# Shaping a minibinder against a ClbS/DfsB family protein

The binder covers a mostly helical surface of its target, a ClbS/DfsB family four-helix bundle protein from Chloroflexota. Leucines and a tryptophan offer nonpolar surface there, with charged side chains and a loop nearby. All structures and binding changes described here come from computation, and none has been measured in a lab.

Target sequence: MNTRELLKQRLATLDALTRGGSLRRGSSQSDDVAAQLTSQWNAEKRLIKRVLSEPADPTETLSHWRERTENFRDKFPEREGWTDQQGNDWNAALVLQAIDNLFEHIENWSSEVETFDDE

Starting binder, 93 residues: SPPTRSERFDRYLEDLIILLEKFKETGLKIYAKEAQIVLEAIENIVKGEEKFKDLLERLKKLVAEAVKKPSKEVIEEVRKVLEEMKEKMEKED

Computed backbone of the complex, before any changes:
Amino acid sequence: MNTRELLKQRLATLDALTRGGSLRRGSSQSDDVAAQLTSQWNAEKRLIKRVLSEPADPTETLSHWRERTENFRDKFPEREGWTDQQGNDWNAALVLQAIDNLFEHIENWSSEVETFDDE
Amino acid sequence: SPPTRSERFDRYLEDLIILLEKFKETGLKIYAKEAQIVLEAIENIVKGEEKFKDLLERLKKLVAEAVKKPSKEVIEEVRKVLEEMKEKMEKED
Repeated sequence: MNTRELLKQRLATLDALTRGGSLRRGSSQSDDVAAQLTSQWNAEKRLIKRVLSEPADPTETLSHWRERTENFRDKFPEREGWTDQQGNDWNAALVLQAIDNLFEHIENWSSEVETFDDE
Repeated sequence: SPPTRSERFDRYLEDLIILLEKFKETGLKIYAKEAQIVLEAIENIVKGEEKFKDLLERLKKLVAEAVKKPSKEVIEEVRKVLEEMKEKMEKED
């Protein structure tokens, strides 16, 4: 499975996890965990879509996103994120976490992670 | 109207099973990590309620086993515990 197919597989899983809308809670503890997880998943979905839309190698695209996001945080440490020209809001911490998740995903697959055959 | 507790629980039930099955299929640690986060959300829903204490303890042990070495059998046991918790919850809702 090449890197693009890996990202498409992750995107499909994220779609399943976010389908049916966000979970709503009456408890602040429960709402905090759900809100954070949903935000992380939605940010990762958006990032994957952007990476897949680029003709460049996905790993190279992710590295450029990491560098630009880190530079943004260095230059504007008081800001949480930015709005792109299409009006999408990007949270810098969520983007960096999403990139870390995706690199871990790619690296574990590339190292031929042992499959679990206990059924 | 906002979802009931049992509706929120049912969503987390579905999420946990999706993540454990993806961990079994792929071996990718991100799915095990996310499963543990969803387990925390489930704990928070039933936190402090005596009637869920034994089921929650069993669930935590099974998930700990599944994230170390997932199997079809362990994931099915997780599902059964979650369904029993859901049934208790629906009798109150």

The binder's first helix lies across target Leu17, while its second meets target Arg10, Leu37 and Trp41. Each trial mutates the parent, meaning the best design so far, and is compared with it.

## Trial 1: alanine in place of Ser71

Does this binder loop need its serine? Predicted binding is about the same with alanine. Ser71 only grazes target Asp118, and alanine has no lasting target contact, so the hydroxyl seems to contribute little. The parent stays.

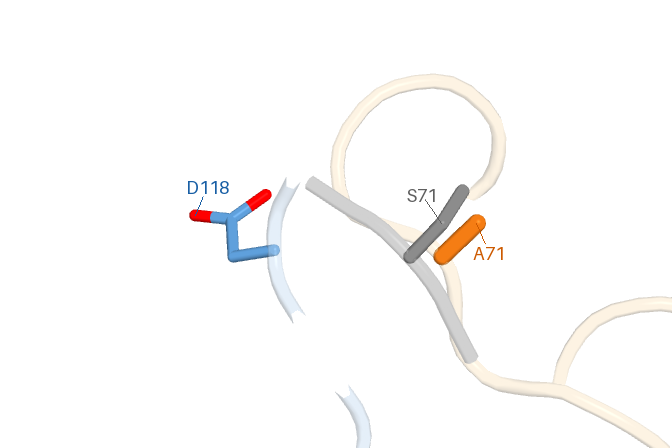
Alanine in place of Ser71 near target Asp118, with the old side chain gray, the new one orange and target residues blue. Here and below, any dashes link polar atoms that lie close in one sampled model; some don't hold up in repeat predictions, and the text doesn't count them.

## Trial 2: glutamate in place of Ala41

What does a longer, charged side chain do here in the second helix? It comes out behind in the prediction and is dropped. Alanine just brushes target Val33, whereas glutamate rests against target Val33 and Ala34. Those nonpolar neighbors cannot compensate a charge, which may outweigh the added contact.

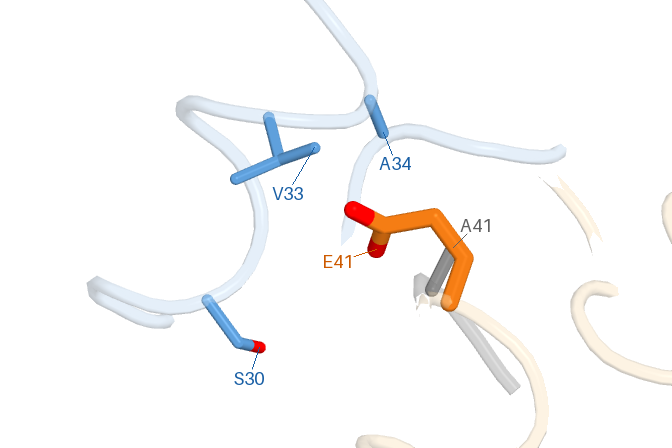
Glutamate in place of Ala41, with target Ser30, Val33 and Ala34.

## Trial 3: glutamine in place of Asp15, serine in place of Ile37

How does a mutation in each helix affect the fit? The pair is predicted to bind better and becomes the parent. Asp15 lay against target Leu17. Glutamine keeps that contact, hydrogen bonds to the Leu17 backbone and reaches target Trp41. Serine touches target Leu37, as isoleucine did.

A longer, neutral amide that can donate a hydrogen bond plausibly suits this spot, but neither mutation is tested alone, so the credit belongs to the pair.

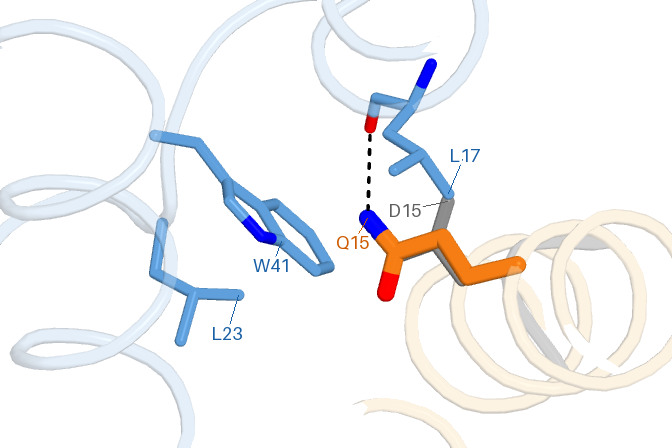
Glutamine in place of Asp15, with target Leu17, Leu23 and Trp41.

## Trial 4: tyrosine in place of Arg5

Does an aromatic ring matter early in the first helix? The variant ranks about level with the parent, which is kept. Neither arginine nor tyrosine holds a contact with the target, which probably explains the indifference.

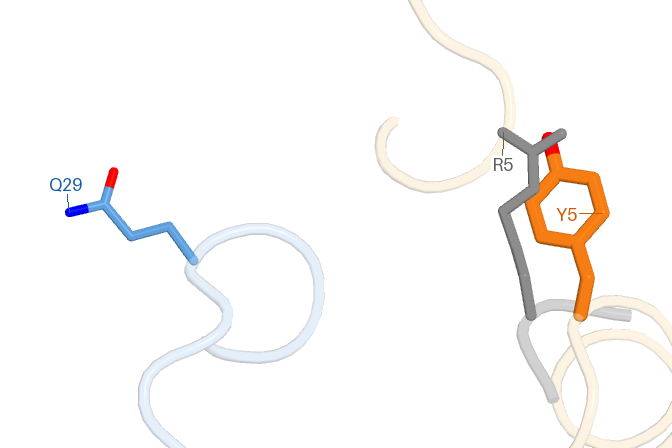
Tyrosine in place of Arg5, with target Gln29.

## Trial 5: methionine in place of Leu19

Can one nonpolar side chain stand in for another in the first helix? Predicted binding is weaker, so leucine stays. Both residues sit against target Leu17 and Trp41, leaving the contacts no help in explaining the loss. Flexible, unbranched methionine may cost more to hold still.

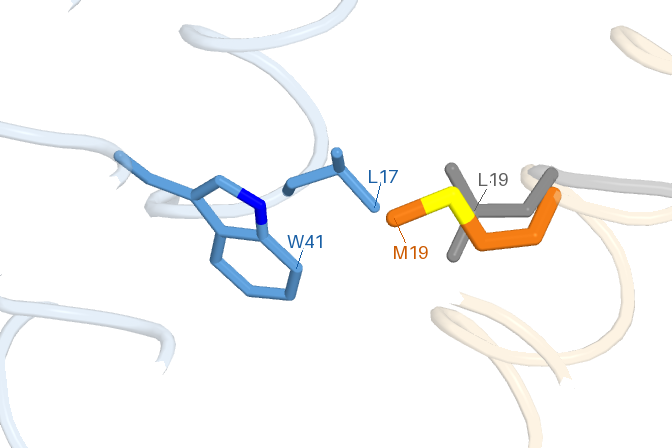
Methionine in place of Leu19, with target Leu17 and Trp41.

## Trial 6: tyrosine in place of Arg8, methionine in place of Leu28

What follows from mutating the first helix and the loop after it? The prediction hardly moves, and neither mutation is kept. Tyrosine retains arginine's contact with target Leu23 and hydrogen bonds to the backbone of target Arg24. Methionine stays on target His105 but exchanges Asn108 for Trp109. Meanwhile, binder Glu14 loses its salt bridge to target Arg19, so gains and losses may cancel.

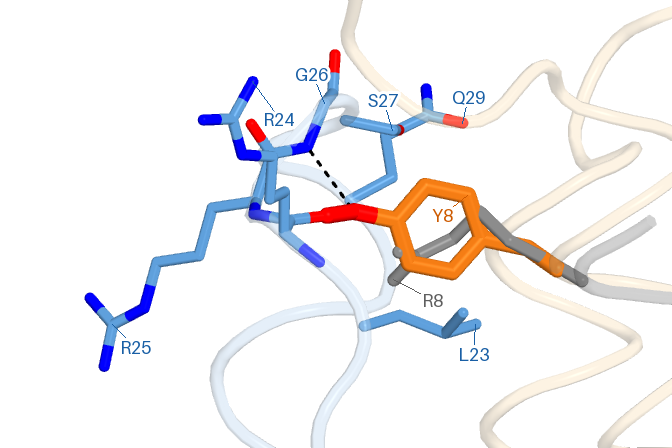
Tyrosine in place of Arg8, with target Leu23, Arg24 and Arg25 among the residues drawn.

## Trial 7: alanine in place of Asn44

Does trimming this second-helix side chain matter? Predicted binding is essentially unchanged, and the parent stands. Asparagine only skims target Asp31 and Val33. Alanine loses those touches, and binder Glu40 also leaves target Val33, suggesting that little depends on these contacts.

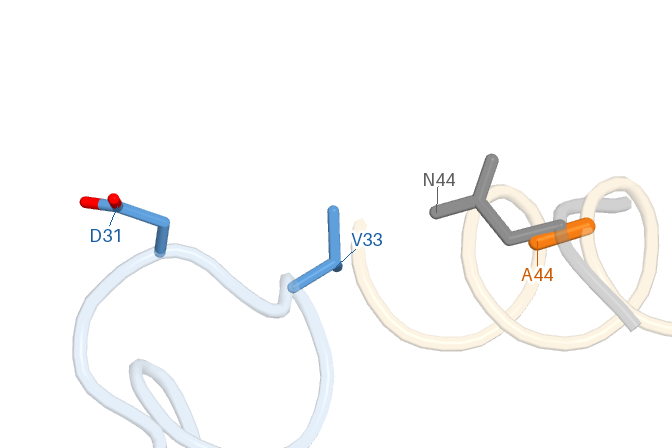
Alanine in place of Asn44, with target Asp31 and Val33.

## Trial 8: phenylalanine in place of Arg11, tyrosine in place of Gln15

How do two aromatic rings fare in the first helix? They rank far lower and are discarded. The variant cannot be placed reliably on the target, so its contacts are unknown. In the parent, Arg11 lightly touches target Arg19 and Gly20, while Gln15 bonds to the target Leu17 backbone and meets Trp41. Rigid rings might crowd this region or forfeit that bond, and either mutation could be responsible.

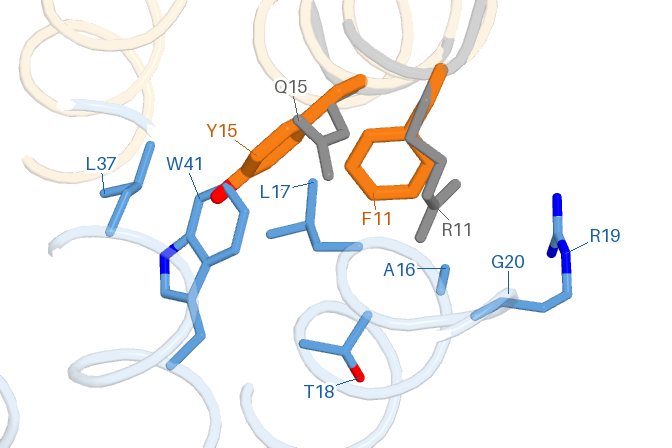
Phenylalanine in place of Arg11 and tyrosine in place of Gln15, laid onto the parent's pose near target Leu17, Arg19, Gly20 and Trp41.

## Trial 9: methionine in place of Tyr12, leucine in place of Glu25

What happens with aliphatic residues at these first-helix positions? The variant is predicted to bind far worse and is set aside. No dependable binding arrangement emerges. Tyr12 had rested on target Leu23 and Ala34, and Glu25 had only grazed target Thr115. These contacts do not reveal which mutation causes the drop.

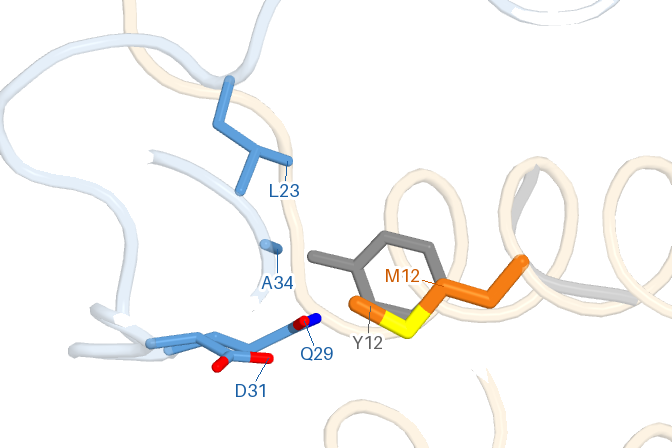
Methionine in place of Tyr12, laid onto the parent's pose near target Leu23 and Ala34.

## Trial 10: glutamate in place of Arg8, valine in place of Tyr12

What do a reversed charge and a smaller side chain do to the first helix? Together they leave predicted binding about even, so the parent remains. Glutamate keeps target Leu23 and adds target Arg25, while valine gives up tyrosine's contacts. Elsewhere, binder Thr26 gains target Trp109 and binder Glu14 loses its salt bridge. The Tyr12 ring is dispensable in this combination, so its removal alone is an unlikely explanation for trial 9.

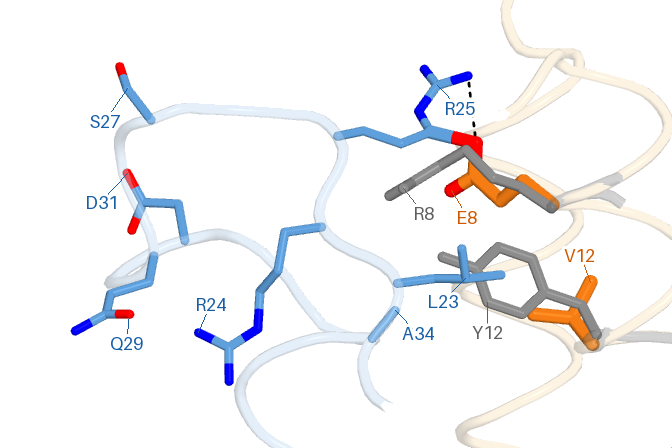
Glutamate in place of Arg8 and valine in place of Tyr12, with target Leu23, Arg25 and Ala34 among the residues drawn.

## Trial 11: valine in place of Leu19

How does a shorter, branched residue compare here? It ties roughly with leucine in the prediction and is not adopted. Valine holds target Leu17 but no longer reaches Trp41, and binder Thr26 picks up target Trp109. Taken with methionine's result, this suggests that shape matters more than reach at binder position 19.

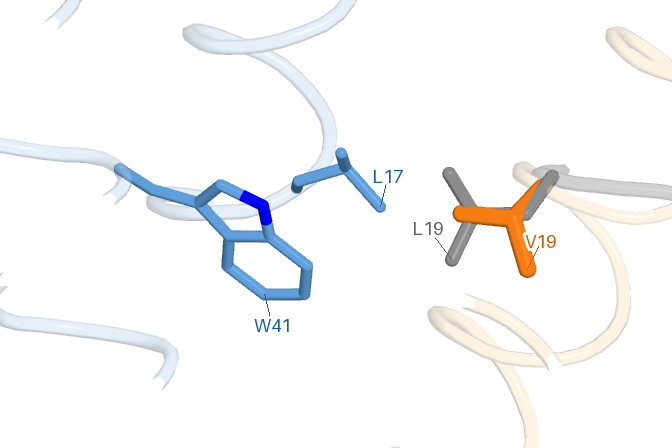
Valine in place of Leu19, with target Leu17 and Trp41.

## Trial 12: tyrosine in place of Leu28, alanine in place of Val38

What comes of enlarging a loop residue while shrinking one in the second helix? Predicted binding is far weaker, and both mutations are dropped. The complex is too uncertain to show new contacts. Leu28 had lain against target His105 and Asn108, with Val38 just touching target Leu37 and Trp41. Tyrosine could be too bulky, or alanine could leave a gap; the trial cannot separate them.

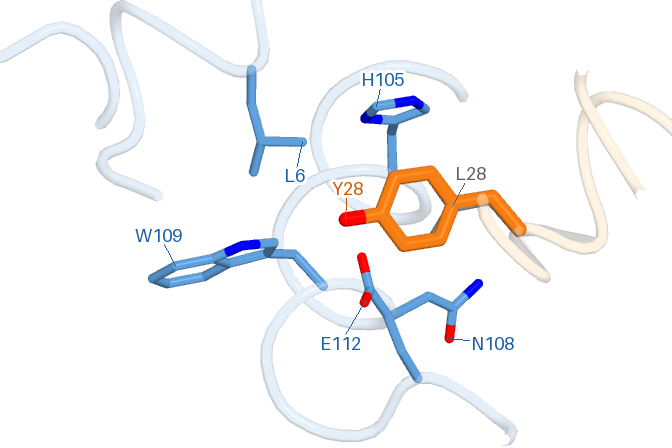
Tyrosine in place of Leu28, laid onto the parent's pose near target His105, Asn108 and Trp109.

## Trial 13: glycine in place of Glu34

What if this second-helix side chain is removed? The variant falls far behind in the prediction, so glutamate stays. Glu34 forms a salt bridge with target Arg10 and both packs against and hydrogen bonds to target Trp41. The variant has no trustworthy placement. Glycine cannot supply those side-chain interactions and may also loosen the helix.

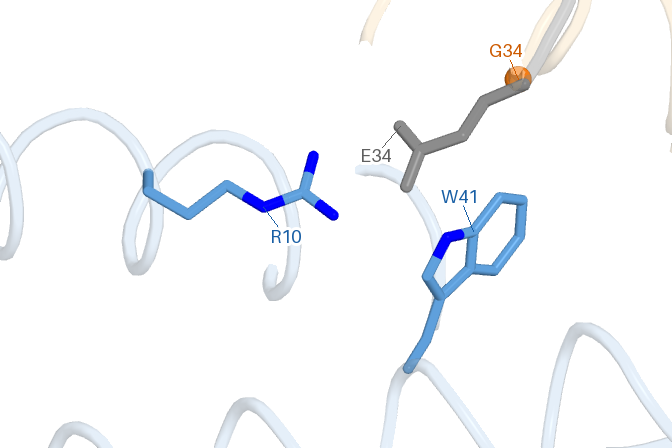
Glycine in place of Glu34, laid onto the parent's pose near target Arg10 and Trp41.

## Trial 14: lysine in place of Asn44

Does a positive charge near target Asp31 make a difference? The variant ranks much the same and is not kept. Where asparagine skimmed the surface, lysine leans on target Val33, but it forms no salt bridge. As with alanine, the position appears permissive.

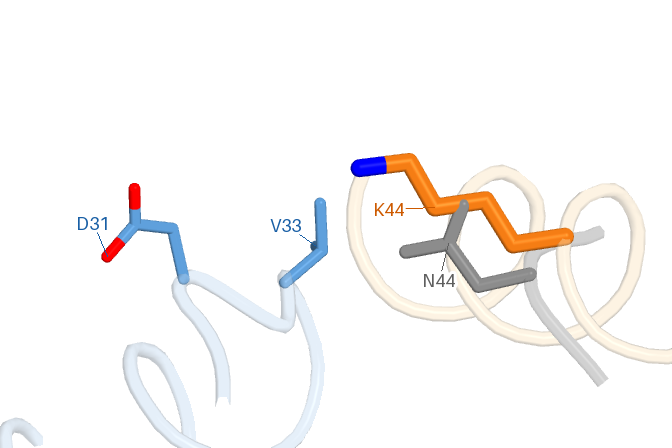
Lysine in place of Asn44, with target Asp31 and Val33.

## Trial 15: aspartate in place of Glu34

What does shortening this acid by one carbon do? It comes out ahead in the prediction and becomes the parent. Aspartate keeps the salt bridge to target Arg10 and the packing against Trp41, though the Trp41 hydrogen bond goes. Unlike glutamate, it avoids the like charge of target Glu44.

Nearby, binder Ile30 gains contact with target Arg10, binder Lys33 hydrogen bonds to target Asn101, and binder Val38 settles against target Trp41. The shorter acid probably eases repulsion and seats the helix better while preserving the charge pair that glycine lacks.

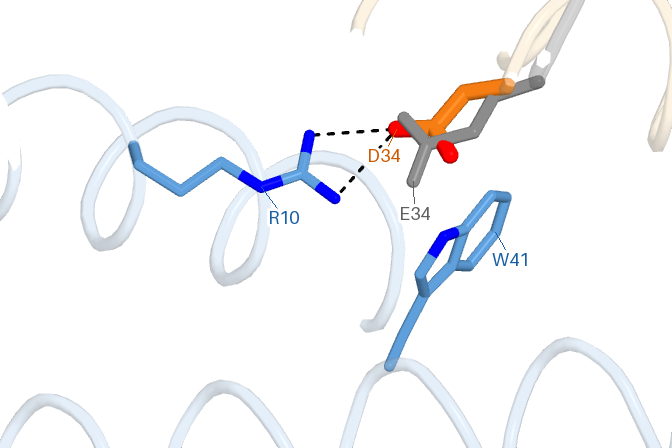
Aspartate in place of Glu34, with target Arg10 and Trp41.

## Trial 16: histidine in place of Leu28

How does a polar ring sit in this loop? Predicted binding stays about the same, and leucine is retained. In this parent, leucine touches target His105 and Trp109. Histidine keeps His105 and trades Trp109 for a hydrogen bond to target Gln9, apparently an even exchange.

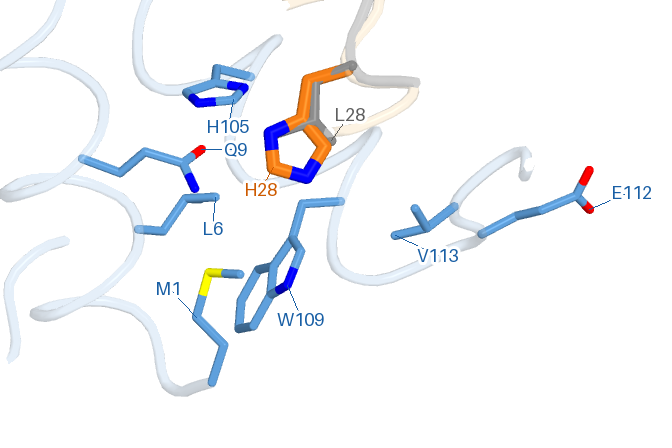
Histidine in place of Leu28, with target Gln9, His105 and Trp109 among the residues drawn.

## The resulting design

The best design comes from trial 15 and carries glutamine in place of Asp15, aspartate in place of Glu34 and serine in place of Ile37. It is predicted to bind far better than the start, with a confidently modelled interface.

Final sequence: SPPTRSERFDRYLEQLIILLEKFKETGLKIYAKDAQSVLEAIENIVKGEEKFKDLLERLKKLVAEAVKKPSKEVIEEVRKVLEEMKEKMEKED

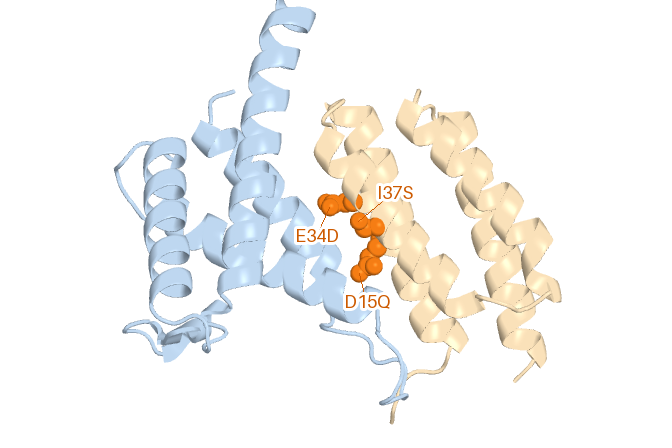
The final complex, with the target pale blue, the binder pale orange and side chains that differ from the start as orange spheres.

## What this target wants from a binder

The predictions favor an interface built around target Arg10, Leu17 and Trp41. The clearest preference is for a short acid at binder position 34, pairing with target Arg10 while staying clear of target Glu44. Binder Gln15, favored together with Ser37, bonds to the target Leu17 backbone. Binder position 19 suits a branched nonpolar residue, leucine or valine.

In the final model, binder Ile30 and Tyr31 also pack against target Arg10, and binder Glu14 and Lys33 form salt bridges with target Arg19 and Glu104, though none of these is mutated. Binder positions 5, 8, 44 and 71 tolerate the substitutions tried, and position 28 accepts histidine.

Glycine at binder position 34, methionine at 19 and glutamate at 41 are each expected to hurt. The predictions also strongly disfavor the binder pairs Phe11 with Tyr15, Met12 with Leu25, and Tyr28 with Ala38, without singling out either member. Across these trials, suitable length, shape and charge appear to count for more than simply adding contacts.